# Side-chain choices in a minibinder for a truncated hemoglobin

The target is a bacterial group 1 truncated hemoglobin.

Target sequence: MTSLYERIGGEAAVDKAVDIFYDKVIADERISAFFENIDMFALARKQKLFLTMVFGGPSDYSGDDMRTAHAGMGINDDQFNAVVENLAGTLSELGVSADDIGEVAKIADSVRDEVLNR

Starting binder sequence: SLKEFVEKAKMQHFEKYSEGLILLKAEYEAMKKAGASEEELKEQKQKIKDFKLYMRQQQKKINELDKLANQ

In silico complex, binder last:
Amino acid sequence: MTSLYERIGGEAAVDKAVDIFYDKVIADERISAFFENIDMFALARKQKLFLTMVFGGPSDYSGDDMRTAHAGMGINDDQFNAVVENLAGTLSELGVSADDIGEVAKIADSVRDEVLNR
Amino acid sequence: SLKEFVEKAKMQHFEKYSEGLILLKAEYEAMKKAGASEEELKEQKQKIKDFKLYMRQQQKKINELDKLANQ
């Protein structure tokens, strides 16, 4: 069975998803403060790594990496859920099936404790 | 060179974003302390949101130039 990464078009599709996702999260008042990194170029690269991971693409991005990257941010469950909502909305705009969106949400959820530092 | 232009543009983008967010957020807090209406505060929140989206659009433009510089 091919990965979502392969089915949607690989790196080029991830780049498109990052564009949509980044625009959504900076506009969402619930979570935009966490996406206010003044180096927006570094933030975009981190989003690409994250989306590549949750799409099942070539990534060494692990739960330990997520814990390190989010140390001290103070993100709570409601905020994490808001991020996943925006990710699901991004995939919906790209025409991704509900089943595949569900699998992505499950992969994102697998790093919830690392992101929340618990 | 185009690479030098892009690096300067990234630095200017960084400075503008940092200064603008600080200023707009400080204005919001001053408005709250001065008793600004709910509608006035909502308008200031919209200005902050619009600024973030503007800076995002500028970032996209710089990214296109960065791609050209690396061909």

Nothing here was measured; every structure and outcome is a computed prediction.

## Around the target's Met40 and Phe41

The first mutant was Leu21Lys/Gln59Tyr. Leu21, on the binder's first helix, had only grazed target Glu36, while Gln59, on the second, lay against target Met40 and Phe41 and hydrogen-bonded to the Met40 backbone. Predicted affinity was much higher, and this became the best design so far. Lys21 hydrogen-bonded to target Asn37, and Tyr59 kept the packing without the backbone bond. The binder also shifted, losing contacts with target Ile38 and a salt bridge from its Lys25 to Glu36, so neither substitution could be credited alone.

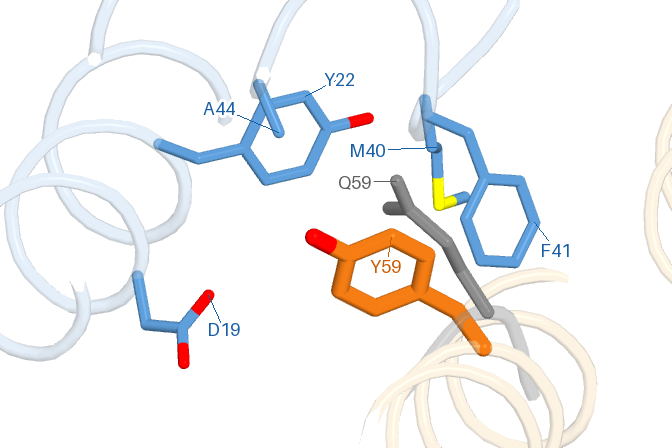
Gln59Tyr, with the old side chain in gray, the new one in orange, and target residues including Met40 and Phe41 in blue. Dashes in these pictures mark polar contacts in a single prediction; a bond that most other predictions lack is treated as absent in the text.

Phe14Asn/Tyr59Gln replaced a ring resting on target Asp39 and the ring against Met40 and Phe41. Computed binding went down. Both new amides hydrogen-bonded to the target's Met40 backbone, and Asn14 also to Asp39, while binder Lys21 lost its bond to Asn37. Polar groups must shed water to form such bonds, a cost that may not have been repaid.

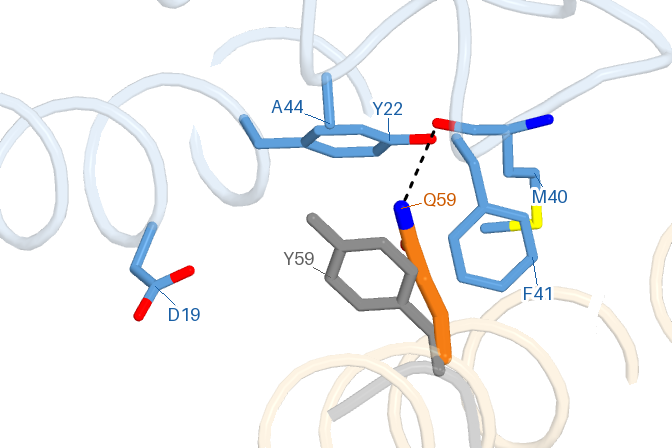
Tyr59Gln beside target Tyr22, Met40 and Phe41.

The same two rings were exchanged in Phe14Pro/Tyr59Arg, which underperformed badly in silico. Arg59 formed a salt bridge with target Asp19, but Pro14 hardly reached target Ile38 and Asp39. Proline lacks the backbone hydrogen-bond donor that a helix uses, so it may have unsettled the first helix.

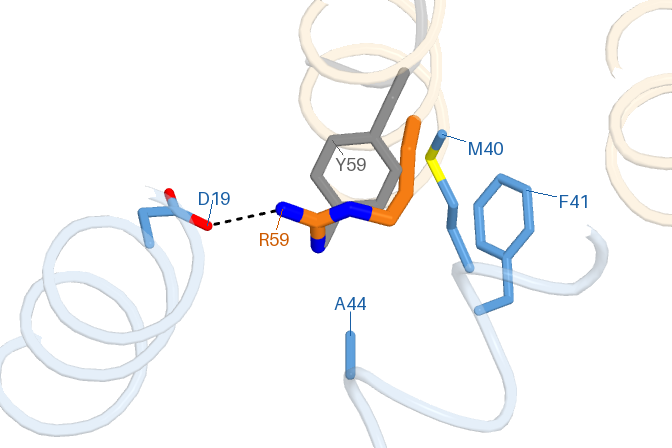
Tyr59Arg with target Asp19, Met40 and Phe41.

## The rim near the target's Phe41, Asp19 and Asp23

Lys10Arg/Lys60Ile altered a lysine lying on target Phe41, close to Arg45, and another paired with target Asp23. Predicted affinity was lower. Arg10 kept both the packing and the like-charged neighbor, whereas Ile60 made no lasting contact, leaving the lost salt bridge as the likelier cause.

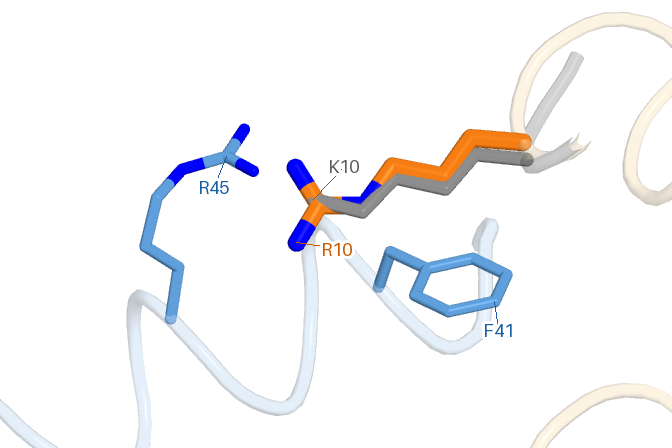
Lys10Arg near target Phe41 and Arg45.

In Tyr59Val/Asn63Val, valines replaced the tyrosine on target Met40 and Phe41 and an asparagine that brushed target Asp19 and Phe41. The mutant was far inferior by the score and could not be placed reliably on the target. Valine is short and branches near the backbone, so two of them may have cost both reach and helix stability.

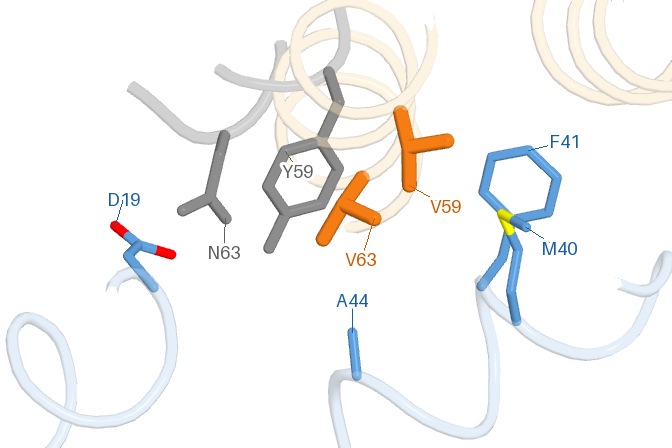
Tyr59Val/Asn63Val facing target Asp19, Met40 and Phe41.

Ile62Met/Asn63Lys changed that same asparagine along with an isoleucine touching target Phe41. The pair was expected to reduce affinity. Met62 still met Phe41 and Lys63 gained a salt bridge to target Asp19, but binder His13 lost contact with Phe41. A new charge pair perhaps offered less than the packing it displaced.

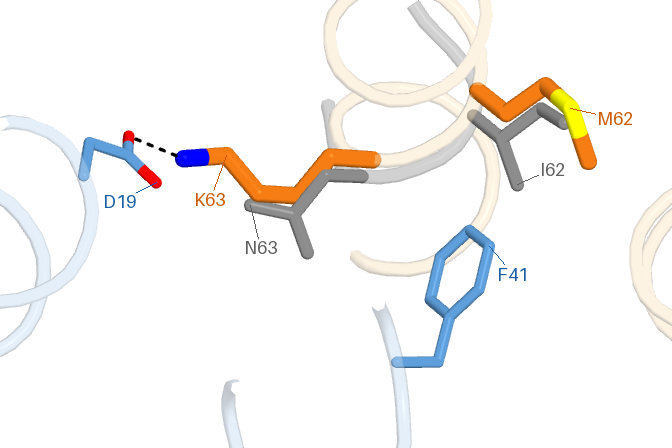
Ile62Met/Asn63Lys with target Asp19 and Phe41.

Tyr17Phe/Asn63Met removed the hydroxyl from a ring on target Met40 and again replaced the loosely engaged Asn63. Computed binding went up, and both substitutions joined the best design so far. Phe17 stayed on Met40, and Met63 settled against target Phe41. Less polar side chains plausibly suited this hydrophobic patch, although their separate contributions were not tested.

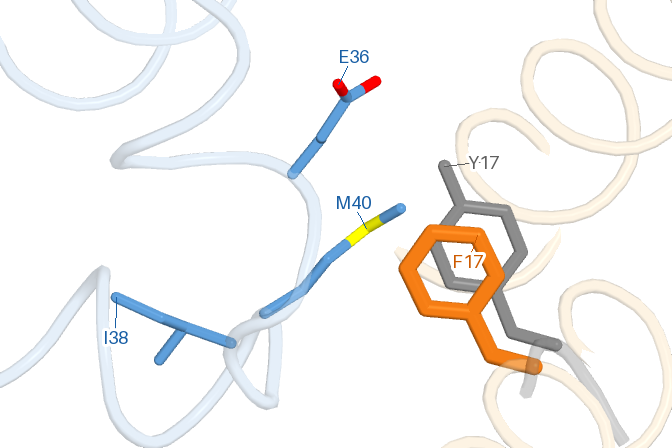
Tyr17Phe beside target Glu36, Ile38 and Met40.

## The binder's second helix and its neighbors

Phe17Leu/Arg56Glu changed the ring on target Met40 and an arginine with several target partners. Arg56 had formed salt bridges with Asp19 and Asp23, hydrogen-bonded to the Asp19 backbone, and lain against Tyr22 and Met40. Predicted affinity was far lower, and no dependable pose emerged. A glutamate facing two aspartates would probably be repelled, though the smaller Leu17 may also have mattered.

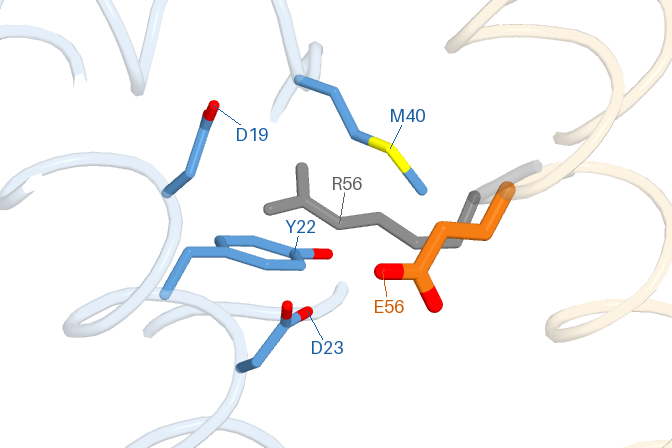
Arg56Glu laid onto the earlier design's pose, near target Asp19 and Asp23.

Met55Asp/Tyr59Ile replaced a methionine at the edge of target Met40 and the tyrosine spanning Met40 and Phe41. Computed binding dropped steeply. The model gave no trustworthy contacts, but a charge beside a hydrophobic patch and a shorter, branched residue at 59 were both plausible liabilities.

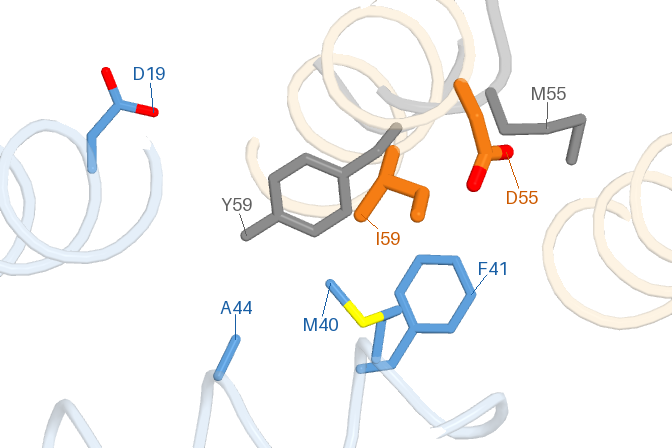
Met55Asp/Tyr59Ile with target Met40 and Phe41.

Lys52Arg/Tyr59Ile combined the same isoleucine with a change to the lysine that paired with target Glu36. This mutant greatly underperformed in silico, and its placement was uncertain. Because arginine preserves the positive charge at 52, suspicion fell more heavily on Ile59.

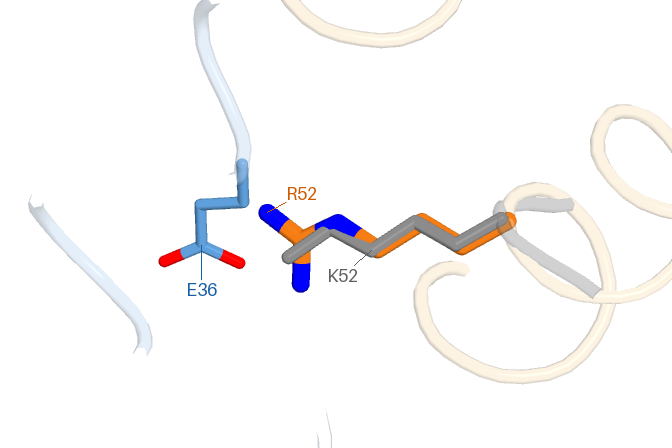
Lys52Arg laid onto the earlier design's pose, beside target Glu36.

In His13Trp/Tyr59Ile, both original residues had touched target Met40 and Phe41. The result was far inferior by the score, again without a settled pose. Tryptophan may have crowded the patch, but Ile59 had now fared poorly with three different partners and was the simplest shared explanation.

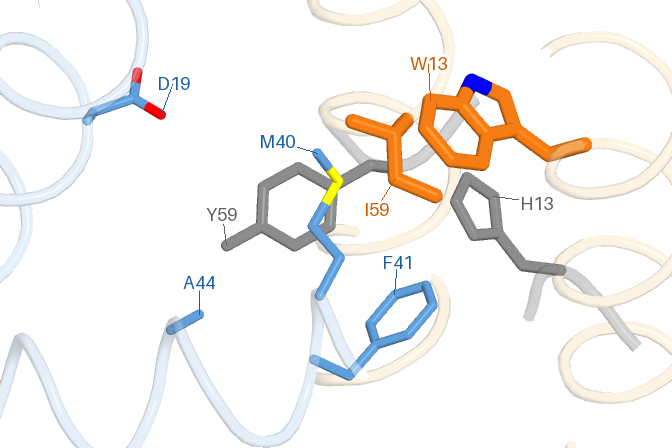
His13Trp/Tyr59Ile around target Met40 and Phe41.

Arg56Tyr/Met63Phe put rings in place of the arginine bridging target Asp19 and Asp23 and the methionine on target Phe41. It was expected to reduce affinity sharply, and no reliable complex was obtained. Tyrosine cannot supply arginine's charge, which probably mattered, while the effect of the stiffer Phe63 could not be separated.

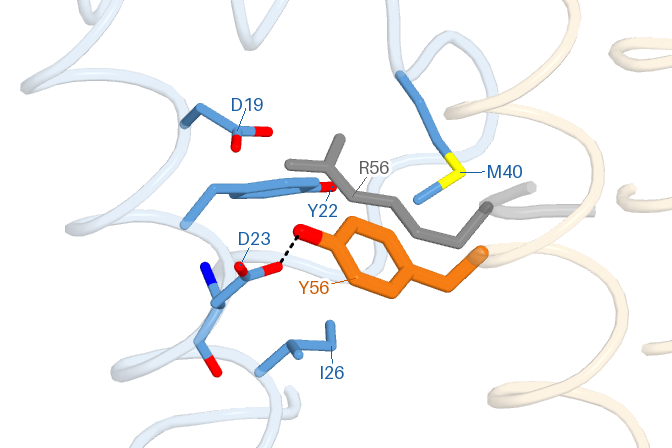
Arg56Tyr among target Asp19, Tyr22, Asp23 and Met40.

Phe14Asn/Arg56Leu exchanged the ring on target Asp39 and the same bridging arginine. Computed binding went far down. Asn14 hydrogen-bonded to target Asp39 and the Met40 backbone, and Leu56 rested against target Asp23, Ile26 and Met40. Some packing appeared elsewhere too, but these gains apparently could not replace the arginine's salt bridges; Asn14 may have carried its own cost.

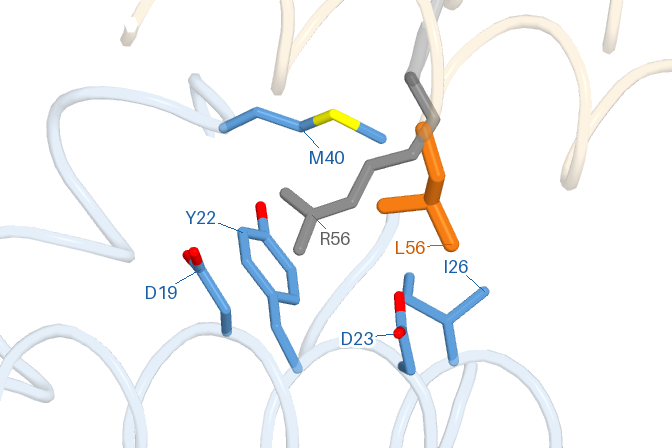
Arg56Leu with target Asp19, Asp23, Ile26 and Met40.

Phe14Asn/Ile62Phe again removed the ring on target Asp39, this time while enlarging the isoleucine on target Phe41. Predicted affinity was much lower, with no clear pose to explain why. Every mutant containing Asn14 had underperformed, although crowding by Phe62 was also possible.

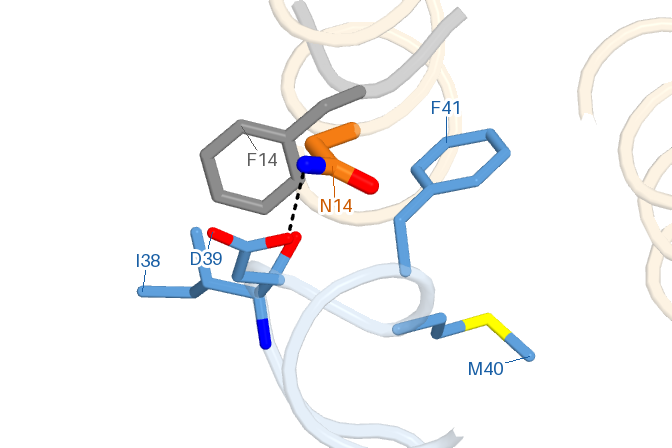
Phe14Asn near target Ile38, Asp39, Met40 and Phe41.

Arg56Met/Lys60Arg altered both binder residues that paired with target Asp23, the first of which also reached Asp19. The mutant was markedly inferior by the score, and its binding geometry remained unresolved. Methionine offers a long chain without a charge, and a positive residue at 60 seemingly could not compensate.

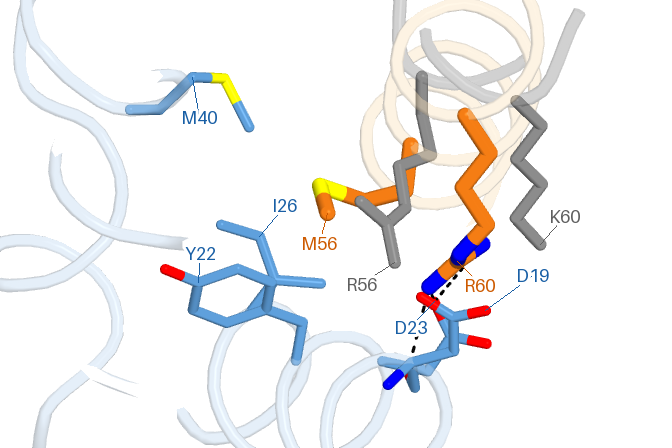
Arg56Met/Lys60Arg facing target Asp19, Tyr22 and Asp23.

Tyr59Leu/Met63Phe changed two residues lying on target Phe41, with Tyr59 also covering Met40. Computed binding fell a long way, and the model found no convincing arrangement. Leucine favors helices, so poor helix formation seemed an incomplete explanation for the aliphatic residues at 59. Shape or the missing polar end might have mattered, as might Phe63.

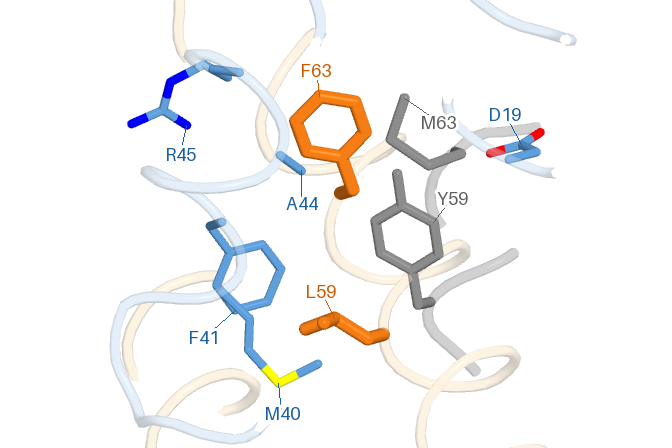
Tyr59Leu/Met63Phe beside target Met40, Phe41 and Ala44.

## The binder's first helix, from the target's loop to Phe41

Phe14Val/Tyr59Gln replaced the ring on target Asp39 and the ring on target Met40 and Phe41. It outperformed the best design so far in silico and took its place. Val14 touched target Ile38 and Asp39, while Gln59 bonded to the Met40 backbone and nestled against Tyr22, Met40 and Phe41. Binder Phe17 gained contact with target Asn37 and Ile38, and binder Ser18 with Ile38, although Lys21 lost a hydrogen bond to the target's Glu36 backbone.

A smaller nonpolar residue at 14 may have let the helix fit the loop more closely. Gln59 had underperformed alongside Asn14, suggesting that its partner mattered, but positions 17 and 63 also differed in that mutant.

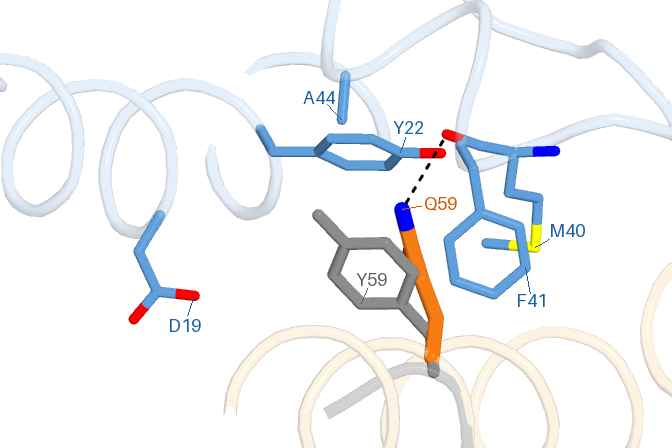
Tyr59Gln among target Tyr22, Met40 and Phe41.

Lys10Tyr/Met55Leu changed the lysine on target Phe41 and the methionine that skimmed target Met40. Predicted affinity was far lower, and the binder had no well-defined placement. The modest contacts of the original residues did not explain so large a loss.

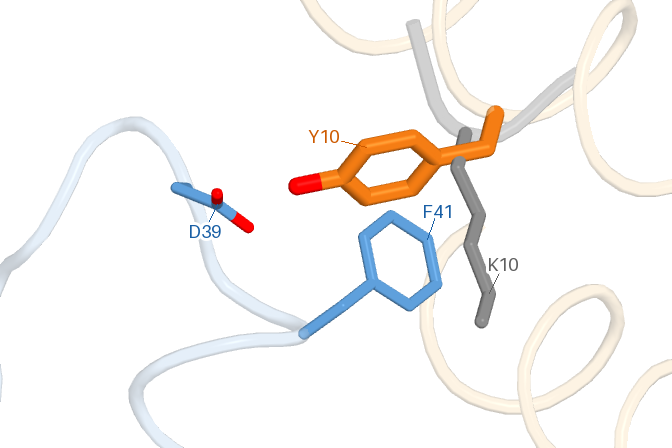
Lys10Tyr laid onto the earlier design's pose, near target Asp39 and Phe41.

## The whole interface

The best design overall was the one produced by Phe14Val/Tyr59Gln. It differed from the start by Phe14Val/Tyr17Phe/Leu21Lys/Asn63Met, with position 59 back at glutamine. Its interface was modelled with confidence, and its predicted affinity was much higher than that of the start.

Final binder sequence: SLKEFVEKAKMQHVEKFSEGKILLKAEYEAMKKAGASEEELKEQKQKIKDFKLYMRQQQKKIMELDKLANQ

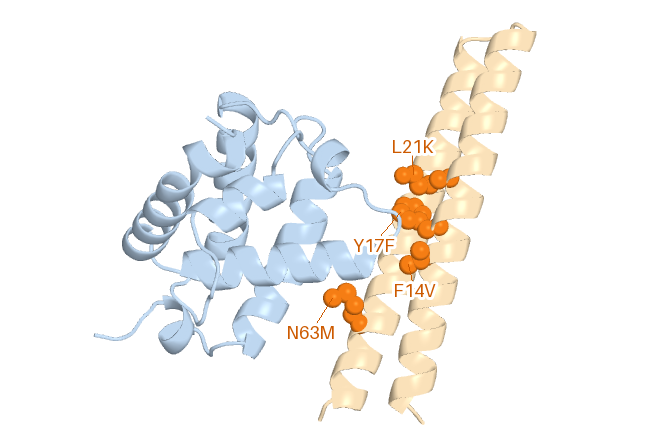
The final complex, with the target in pale blue, the binder in pale orange, and side chains that differ from the start as orange spheres.

The predictions favor a binder that surrounds the target's Met40 and Phe41. Binder Lys10, His13, Phe17, Ile62 and Met63 supply that packing, with nonpolar side chains at the last three. Position 59 suits tyrosine or glutamine, the latter adding a hydrogen bond to the target backbone. A small nonpolar residue at 14, with Phe17 and Ser18, fits the target loop around Ile38.

They also favor positive charges opposite the target's acidic residues: Arg56 facing Asp19 and Asp23, Lys60 facing Asp23, and Lys21 and Lys52 facing Glu36. Arg56 appears especially important, combining charge, hydrogen bonding and packing in one side chain.

Since substitutions came in pairs, the warnings are inferences. The predictions argue most consistently against replacing Arg56, placing valine, isoleucine or leucine at 59, or using asparagine at 14. They argue more tentatively against proline at 14, losing the charge at 60, and larger aromatic residues at 10, 13, 62 or 63.